The target is GbsR, a DNA-binding transcriptional regulator of the MarR family from Flavobacteriales, and the sequence used here may be just one domain of it. The binding site is mostly helical, with aromatic and aliphatic side chains lying among lysines and other polar residues.

Target sequence: MDIKKLDESLFQDMSSHYMELYHFPPLTANIFTYLMFDFEQKGITFEQILEASCASKSSVSNALNVLQQSNYVEVISKLGERKRYYRVNKSIFKIQFQDSISKLKRNYSILERFAEKRREALDLEDEQLEKINLHLDLQKKTIGLFEETLVKINQIKNK

The starting design, a helical minibinder of 63 residues: NDIDKLFDSDDPDDIFLAPFLFDALMMVLKAQEKFNKAFANDDNLEEFYKTPEGKIVKEILEQ

A model of the two together, with the target as the first chain:
């Protein structure tokens, strides 16, 4: 398989991934995927996005506005250049990752405390206790998995 | 903290990988949502664990 067919297949898979996970419409997902392939994150002009998208100017403009307003894409200006450049806004991933982990921890804490009060107030059967404990275990292990992965990733750089 | 170290890093490798770590978290959260629905509806968990989302949940529970 030549390199162009492999890159095209990866592009399609990534675009489908963003449609499913981020609930992006097809053009929006394609544009976001195109920006992800800007590996140095120097930014891509509107004209480059328009040419790559094979879509109308108004459709591309609307998709970029949605991406910009949702903070997935940012606009940068380069010193001495008049063109606007678009790139992936990496800070949104930090904010959303922190928010998601915080929500998981909060939910775990609330469920753990509520389950304790419920056990103190009721004569619960083994099945009811097992069900709650399974939910608690899943949440705790999920938090631990991502926290341990972050530690390991950061340790690689310290070698 | 470790989140700040990865997501604020200017290292090209970290810039590349951080969004995919977030995507992995989102996929796990989606799988947990489907697990919660399956469990609440008294669905057969063995059949759920055969689905892609169920395999994610089962892997986490067995670690």
């Amino acid at each position: 398989m030549d390199i162009k067919k492999l890159d095209e297949s990866l592009f399609q898979d990534m675009s489908s991934h963003y449609m499913e996970l981020y609930h992006f419409p097809p053009l929006t997902a394609n544009i976001f995927t195109y920006l992800m392939f800007d590996f140095e994150q120097k930014g891509i002009t509107f004209e480059q996005i328009l040419e790559a998208s094979c879509a109308s100017k108004s459709s591309v403009s609307n998709a970029l506005n949605v991406l910009q307003q949702s903070n997935y894409v940012e606009v940068i200006s380069k010193l001495g250049e008049r063109k606007r450049y678009y790139r992936v806004n990496k800070s949104i991933f930090k904010i959303q990752f922190q928010d998601s982990i915080s929500k998981l921890k909060r939910n775990y804490s609330i469920l753990e405390r509520f389950a304790e009060k419920r056990r103190e107030a009721l004569d619960l059967e083994d099945e009811q206790l097992e069900k709650i404990n399974l939910h608690l275990d899943l949440q705790k292990k999920t938090i631990g998995l991502f926290e341990e992965t972050l530690v390991k990733i950061n340790q690689i750089k310290n070698k | 903290n470790d989140i700040d170290k990865l997501f604020d890093s200017d290292d090209p490798d970290d810039i590349f990988l951080a969004p995919f770590l977030f995507d992995a978290l989102m996929m796990v959260l989606k799988a947990q949502e489907k697990f919660n629905k399956a469990f609440a509806n008294d669905d057969n968990l063995e059949e759920f664990y055969k689905t892609p989302e169920g395999k994610i949940v089962k892997e986490i529970l067995e670690q």

The binder's first helix lies against the target's Lys94, Phe97 and Leu150. Its long second helix runs from Met36 past Phe97 and Phe146 to His135, and its fourth helix meets Leu138. All structures and binding effects here are computed estimates that only experiments could confirm. Each design is compared with the baseline, the best design up to that point.

What does D2A do at the start of the binder's first helix? It is predicted to weaken binding, so it is dropped. Asp2 touches the target's Leu150 and Val151 and hydrogen-bonds to Asn154 through both side chain and backbone. Alanine keeps only the Leu150 contact and the backbone bond. A distant salt bridge from binder Lys30 to target Glu20 also disappears, and the contacts don't settle which loss matters.

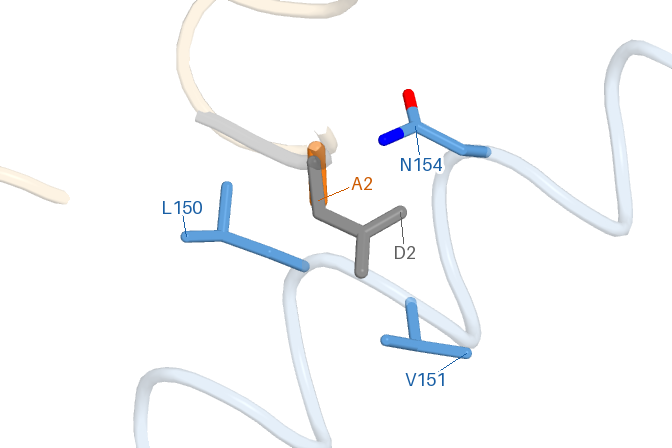
D2A beside the target's Leu150, Val151 and Asn154, with the old side chain in gray, the new one in orange and target residues in blue. These views use one predicted model apiece and draw its polar contacts as dashes; the text counts only contacts that most of the models share.

How does F22N fare in the second helix? It comes out ahead in the prediction and becomes the baseline. Phe22 sits among the target's Tyr22, Phe93, Gln96 and Phe97. Asparagine still touches both phenylalanines and adds hydrogen bonds to Gln96 and the backbone of Phe97. This spot looks aromatic, but its polar groups seem to reward a small amide that can pair with them.

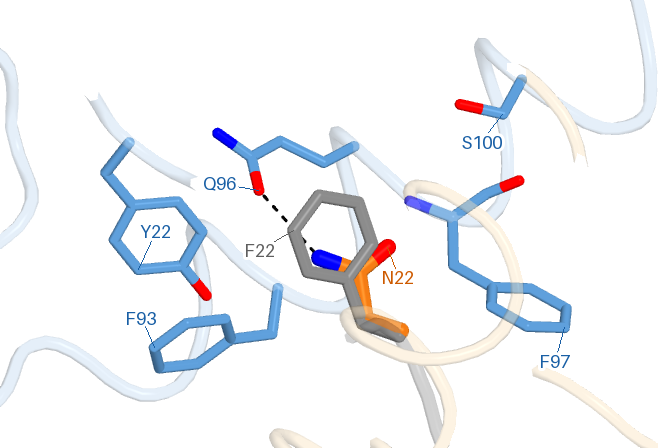
F22N among the target's Tyr22, Phe93, Gln96, Phe97 and Ser100.

What happens with D8N in the first helix and V57A in the fourth? The pair falls far behind in the prediction and is discarded. Neutral Asn8 cannot keep the aspartate's salt bridge to target Lys94, while Ala57 leaves target Leu138 for Phe114. The whole binder repositions, and its Asp14 loses a salt bridge to target Lys157. Either mutation could be responsible.

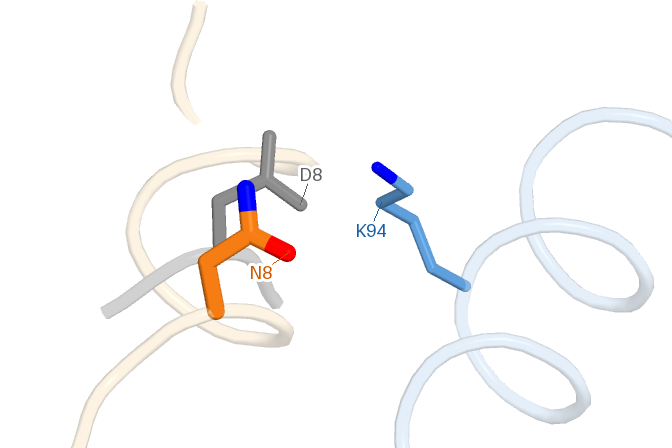
D8N next to the target's Lys94.

And M26I, in the second helix? Predicted binding is about the same, so the baseline stays. Met26 touches the target's Leu21 and Tyr22, whereas the shorter, branched isoleucine reaches only Leu21. That contact with Tyr22 appears dispensable.

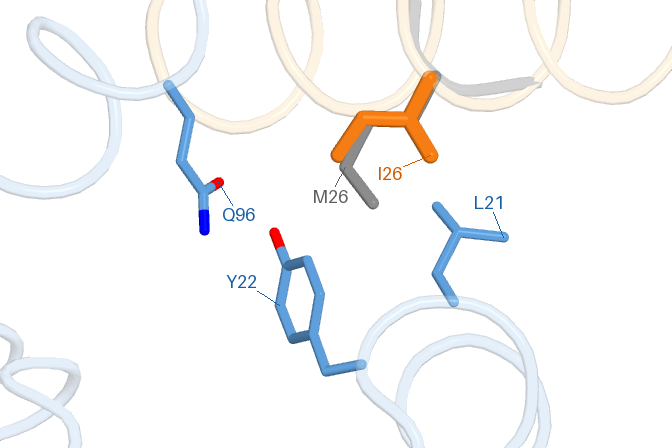
M26I with the target's Leu21, Tyr22 and Gln96.

What about L6E in the first helix together with F39Y in the second? They are predicted to weaken binding sharply, and neither is kept. Leu6 rests against target Leu150, but the charged glutamate meets Asn154 and Lys157 instead. Tyr39 keeps the target's Lys131 and His135 while losing Leu134, and binder Asp2 loses its hydrogen bonds to Asn154. Putting a charge in place of a hydrophobic contact is a plausible cause, though this design cannot separate the two mutations.

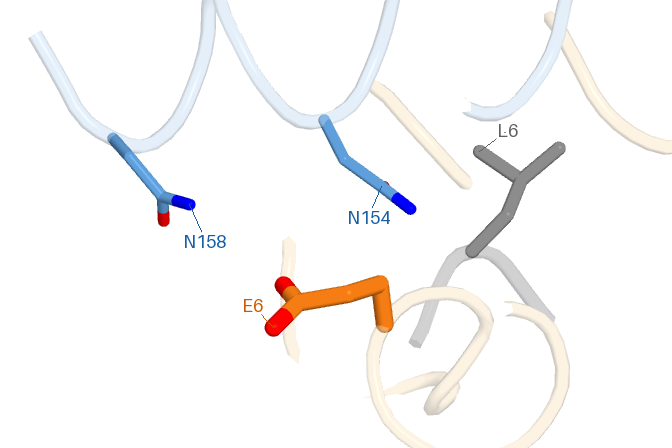
L6E near the target's Asn154 and Asn158, with the old binder laid onto the new pose.

How does D2L compare? It comes out level in the prediction and is not adopted. Leucine gives up the aspartate's hydrogen bonds to target Asn154 and lies against Leu150, Val151 and Asn154 instead. Those bonds are apparently not essential here.

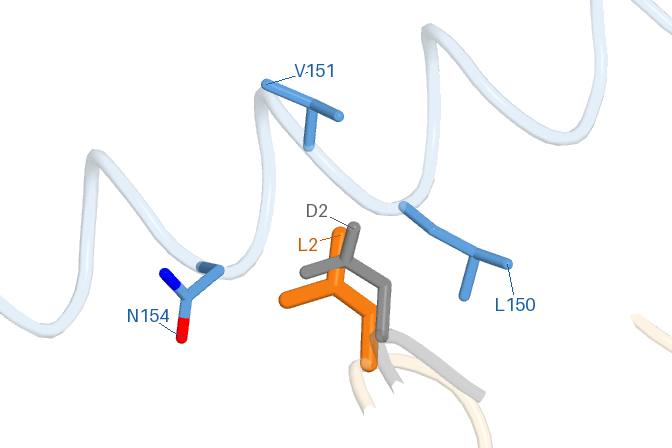
D2L beside the target's Leu150, Val151 and Asn154.

What is the effect of F7L in the first helix? Binding is predicted to weaken greatly, so the phenylalanine stays. Its ring spans the target's Phe93, Lys94 and Phe97, while leucine touches only Lys94. Being hydrophobic is probably not enough at this position, where the side chain needs to reach the target's aromatic rings.

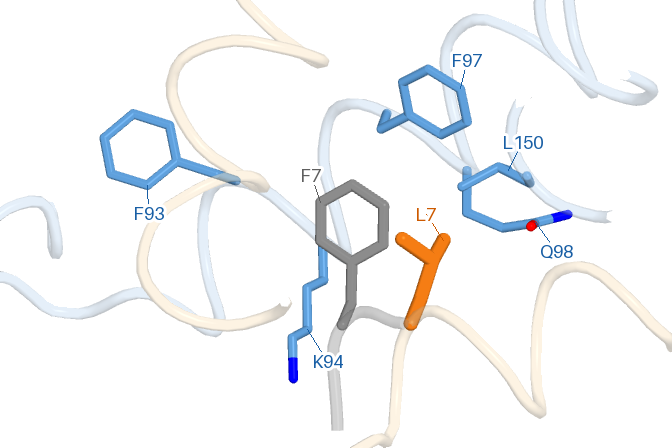
F7L with the target's Phe93, Lys94, Phe97, Gln98 and Leu150.

Where does D2S, combined with L21W in the second helix, end up? It comes out far behind in the prediction and is set aside. Ser2 keeps the backbone bond to target Asn154, loses the side-chain bond, and trades Val151 for Leu150. Trp21 retains leucine's contacts with the target's Phe97, Phe146 and Leu150 and adds Thr149 and Ile153. Nearby, binder Asn22 no longer lies against Phe97. The bulky indole may crowd a spot that leucine already fills, but the serine could contribute too.

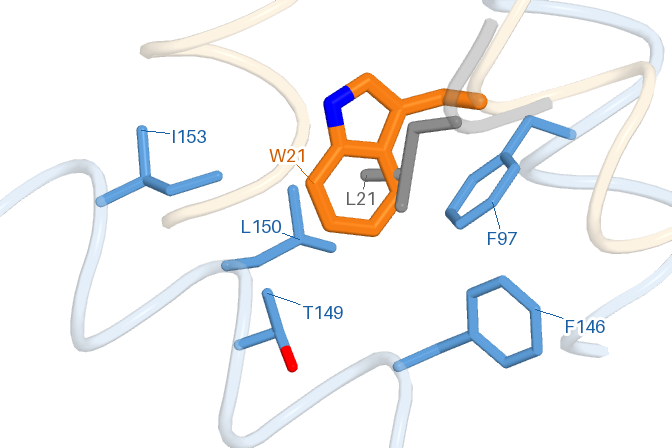
L21W among the target's Phe97, Phe146, Thr149, Leu150 and Ile153.

Does L45Q, in the third helix, make a difference? The prediction is essentially unchanged, as is the baseline. Leu45 only grazes target Leu134, and glutamine only grazes Lys131. A position this peripheral seems to accept either polar or hydrophobic chemistry.

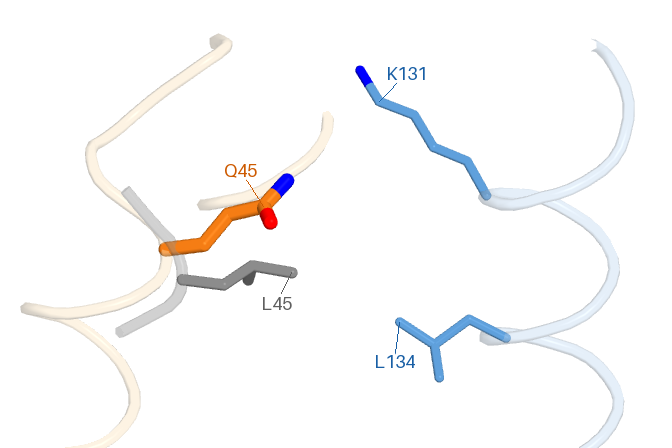
L45Q near the target's Lys131 and Leu134.

What does D8E do? It leaves predicted binding about where it was and is not carried forward. Glutamate is longer than aspartate but preserves both the contact and the salt bridge with target Lys94. Alongside the design containing D8N, this is consistent with charge mattering more than length, without proving it.

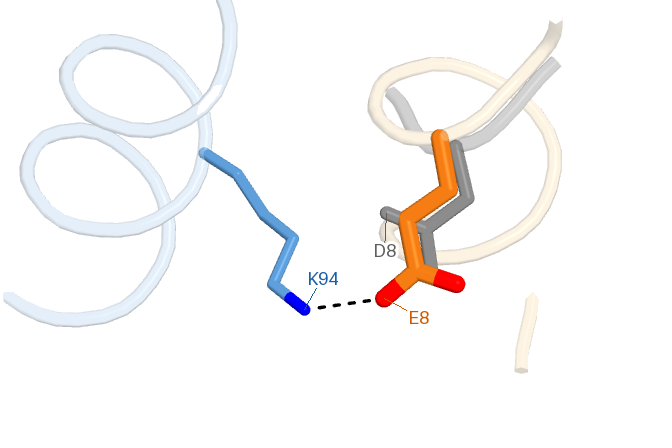
D8E next to the target's Lys94.

How do P19I and F39V, both in the second helix, fare together? They are predicted to strengthen binding, and both enter the baseline. Pro19 touches target Phe93, and isoleucine extends that contact to Met36. It also restores the backbone NH that proline lacks, which may steady the helix. Binder Pro12 and Phe16 gain contacts with target Glu40 and Met36, respectively. Val39, meanwhile, keeps only Lys131, giving up Leu134 and His135. Neither mutation can be credited alone, but a ring at position 39 is evidently not required in this combination.

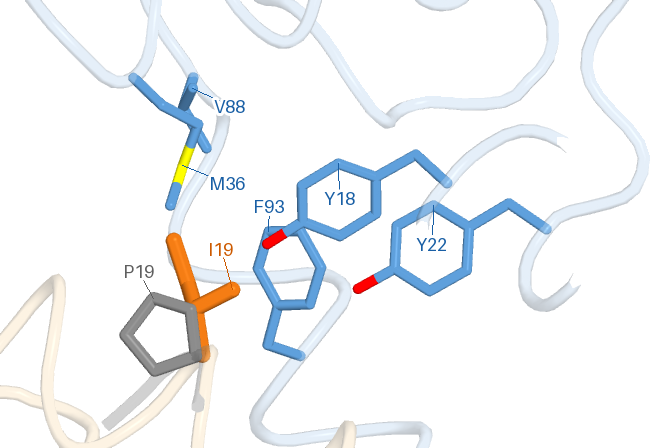
P19I with the target's Tyr18, Tyr22, Met36, Val88 and Phe93.

What about reversing a charge in the first helix with K5E? The prediction hardly moves, and Lys5 stays. Both side chains touch target Asn154, and both residues bond to Lys157 through the backbone, which needs no particular charge. Glutamate adds a hydrogen bond to Asn158 with no apparent benefit.

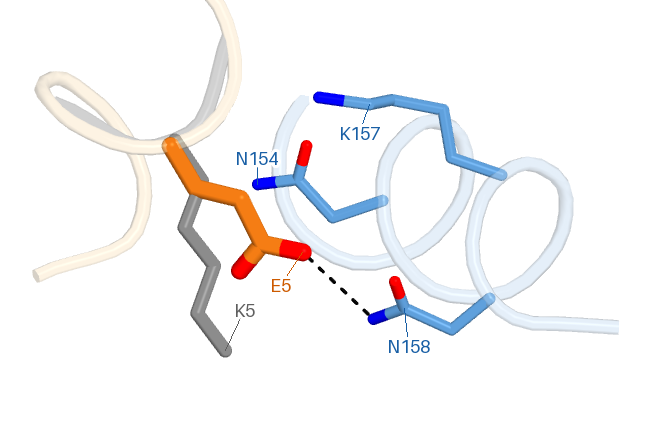
K5E beside the target's Asn154, Lys157 and Asn158.

How does F7I compare with the baseline? It comes out behind in the prediction and is dropped. Isoleucine touches the target's Lys90 and Lys94 and gains a backbone bond to Lys90, but loses Phe93 and Phe97. Leucine lost the same partners, which strengthens the inference that this aromatic contact matters.

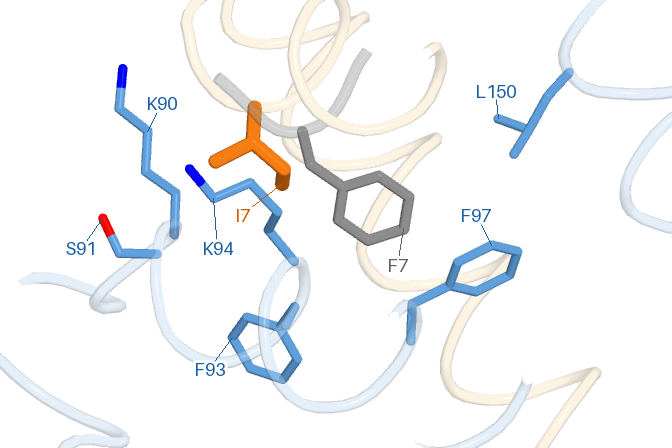
F7I with the target's Lys90, Ser91, Phe93, Lys94, Phe97 and Leu150.

And D23E, in the second helix? Predicted binding holds steady, so the baseline stands. Asp23 hydrogen-bonds to the target's His17, Tyr18 and Tyr22. Glutamate loses Tyr22 but keeps the bonds to His17 and Tyr18, suggesting that a carboxylate of either length suits this polar cluster.

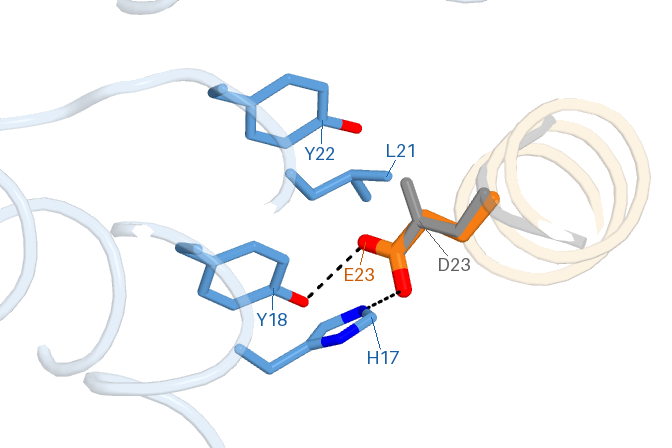
D23E among the target's His17, Tyr18, Leu21 and Tyr22.

What does D2A do on the current baseline? This time it comes out about even in the prediction, and it is not adopted. Alanine again loses target Val151 and the side-chain bond to Asn154 while keeping the backbone bond. Since those local losses are the same as before, the earlier setback may have depended on the rest of the binder.

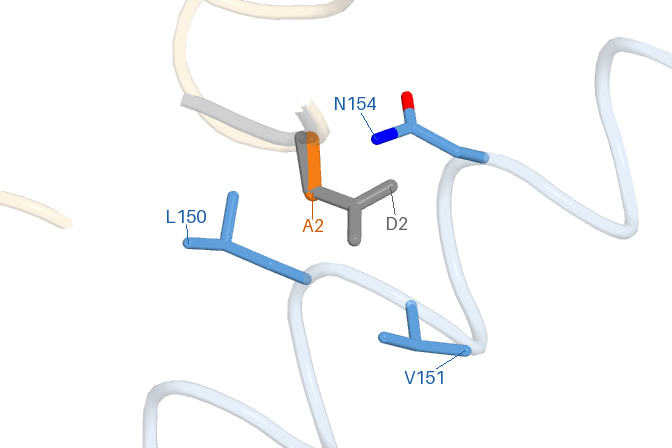
D2A beside the target's Leu150, Val151 and Asn154.

What happens when D2A and K5E are combined? Together they leave predicted binding much the same, and neither is kept. Ala2 touches target Leu150 and holds its backbone bond to Asn154, while Glu5 again adds a bond to Asn158. The pair behaves as each mutation does alone on this baseline.

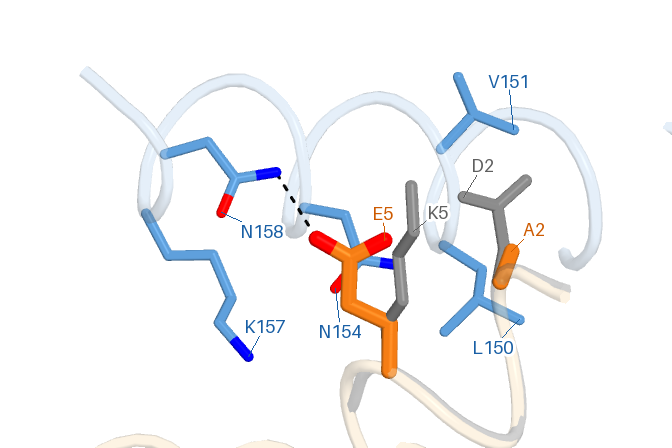
D2A and K5E with the target's Leu150, Val151, Asn154, Lys157 and Asn158.

How does D2L fare on this baseline? It ties in the prediction, so Asp2 remains. Leucine again exchanges hydrogen bonds for contact with the target's Leu150, Val151 and Asn154. Binder Lys5 and Leu6 lose contact with Asn154 and Leu150, respectively, which may offset any gain.

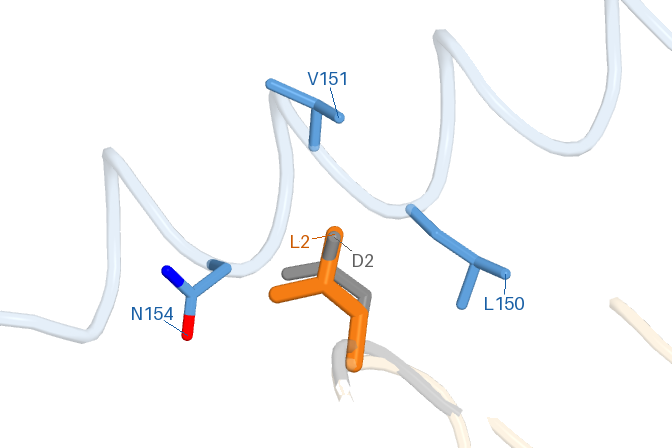
D2L beside the target's Leu150, Val151 and Asn154.

The best design overall carries P19I, F22N and F39V. It is predicted to bind more strongly than the starting design, and its interface is modelled with confidence.

Final sequence: NDIDKLFDSDDPDDIFLAIFLNDALMMVLKAQEKFNKAVANDDNLEEFYKTPEGKIVKEILEQ

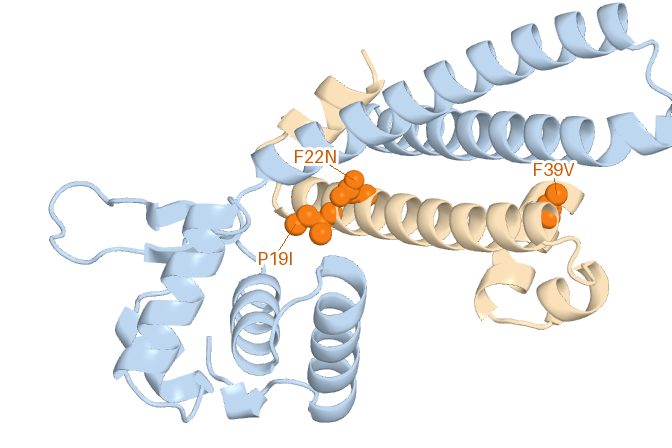
The final complex, with the target in pale blue, the binder in pale orange and the side chains that differ from the start as orange spheres.

For this target, the predictions favor a binder built around the hydrophobic surface of Phe93, Phe97, Phe146 and Leu150. The clearest preferences are phenylalanine at binder position 7, reaching Phe93 and Phe97, and a small amide at 22, bonding to Gln96 and the Phe97 backbone. Isoleucine at 19 with valine at 39 is favored as a pair. An acid of either length works at 8, facing target Lys94, and at 23, facing His17 and Tyr18. Binder Leu25 and Leu61 also make broad hydrophobic contacts, though they are never varied.

The predictions argue against replacing the binder's Phe7 with leucine or isoleucine. With less certainty, since the evidence comes from paired mutations, they favor keeping Leu6, Leu21 and Val57 and avoiding a charge at 6, a bulky ring at 21 or a neutral residue at 8. Positions 5, 26 and 45 tolerate the substitutions tried, as does position 2 with alanine or leucine in the final design.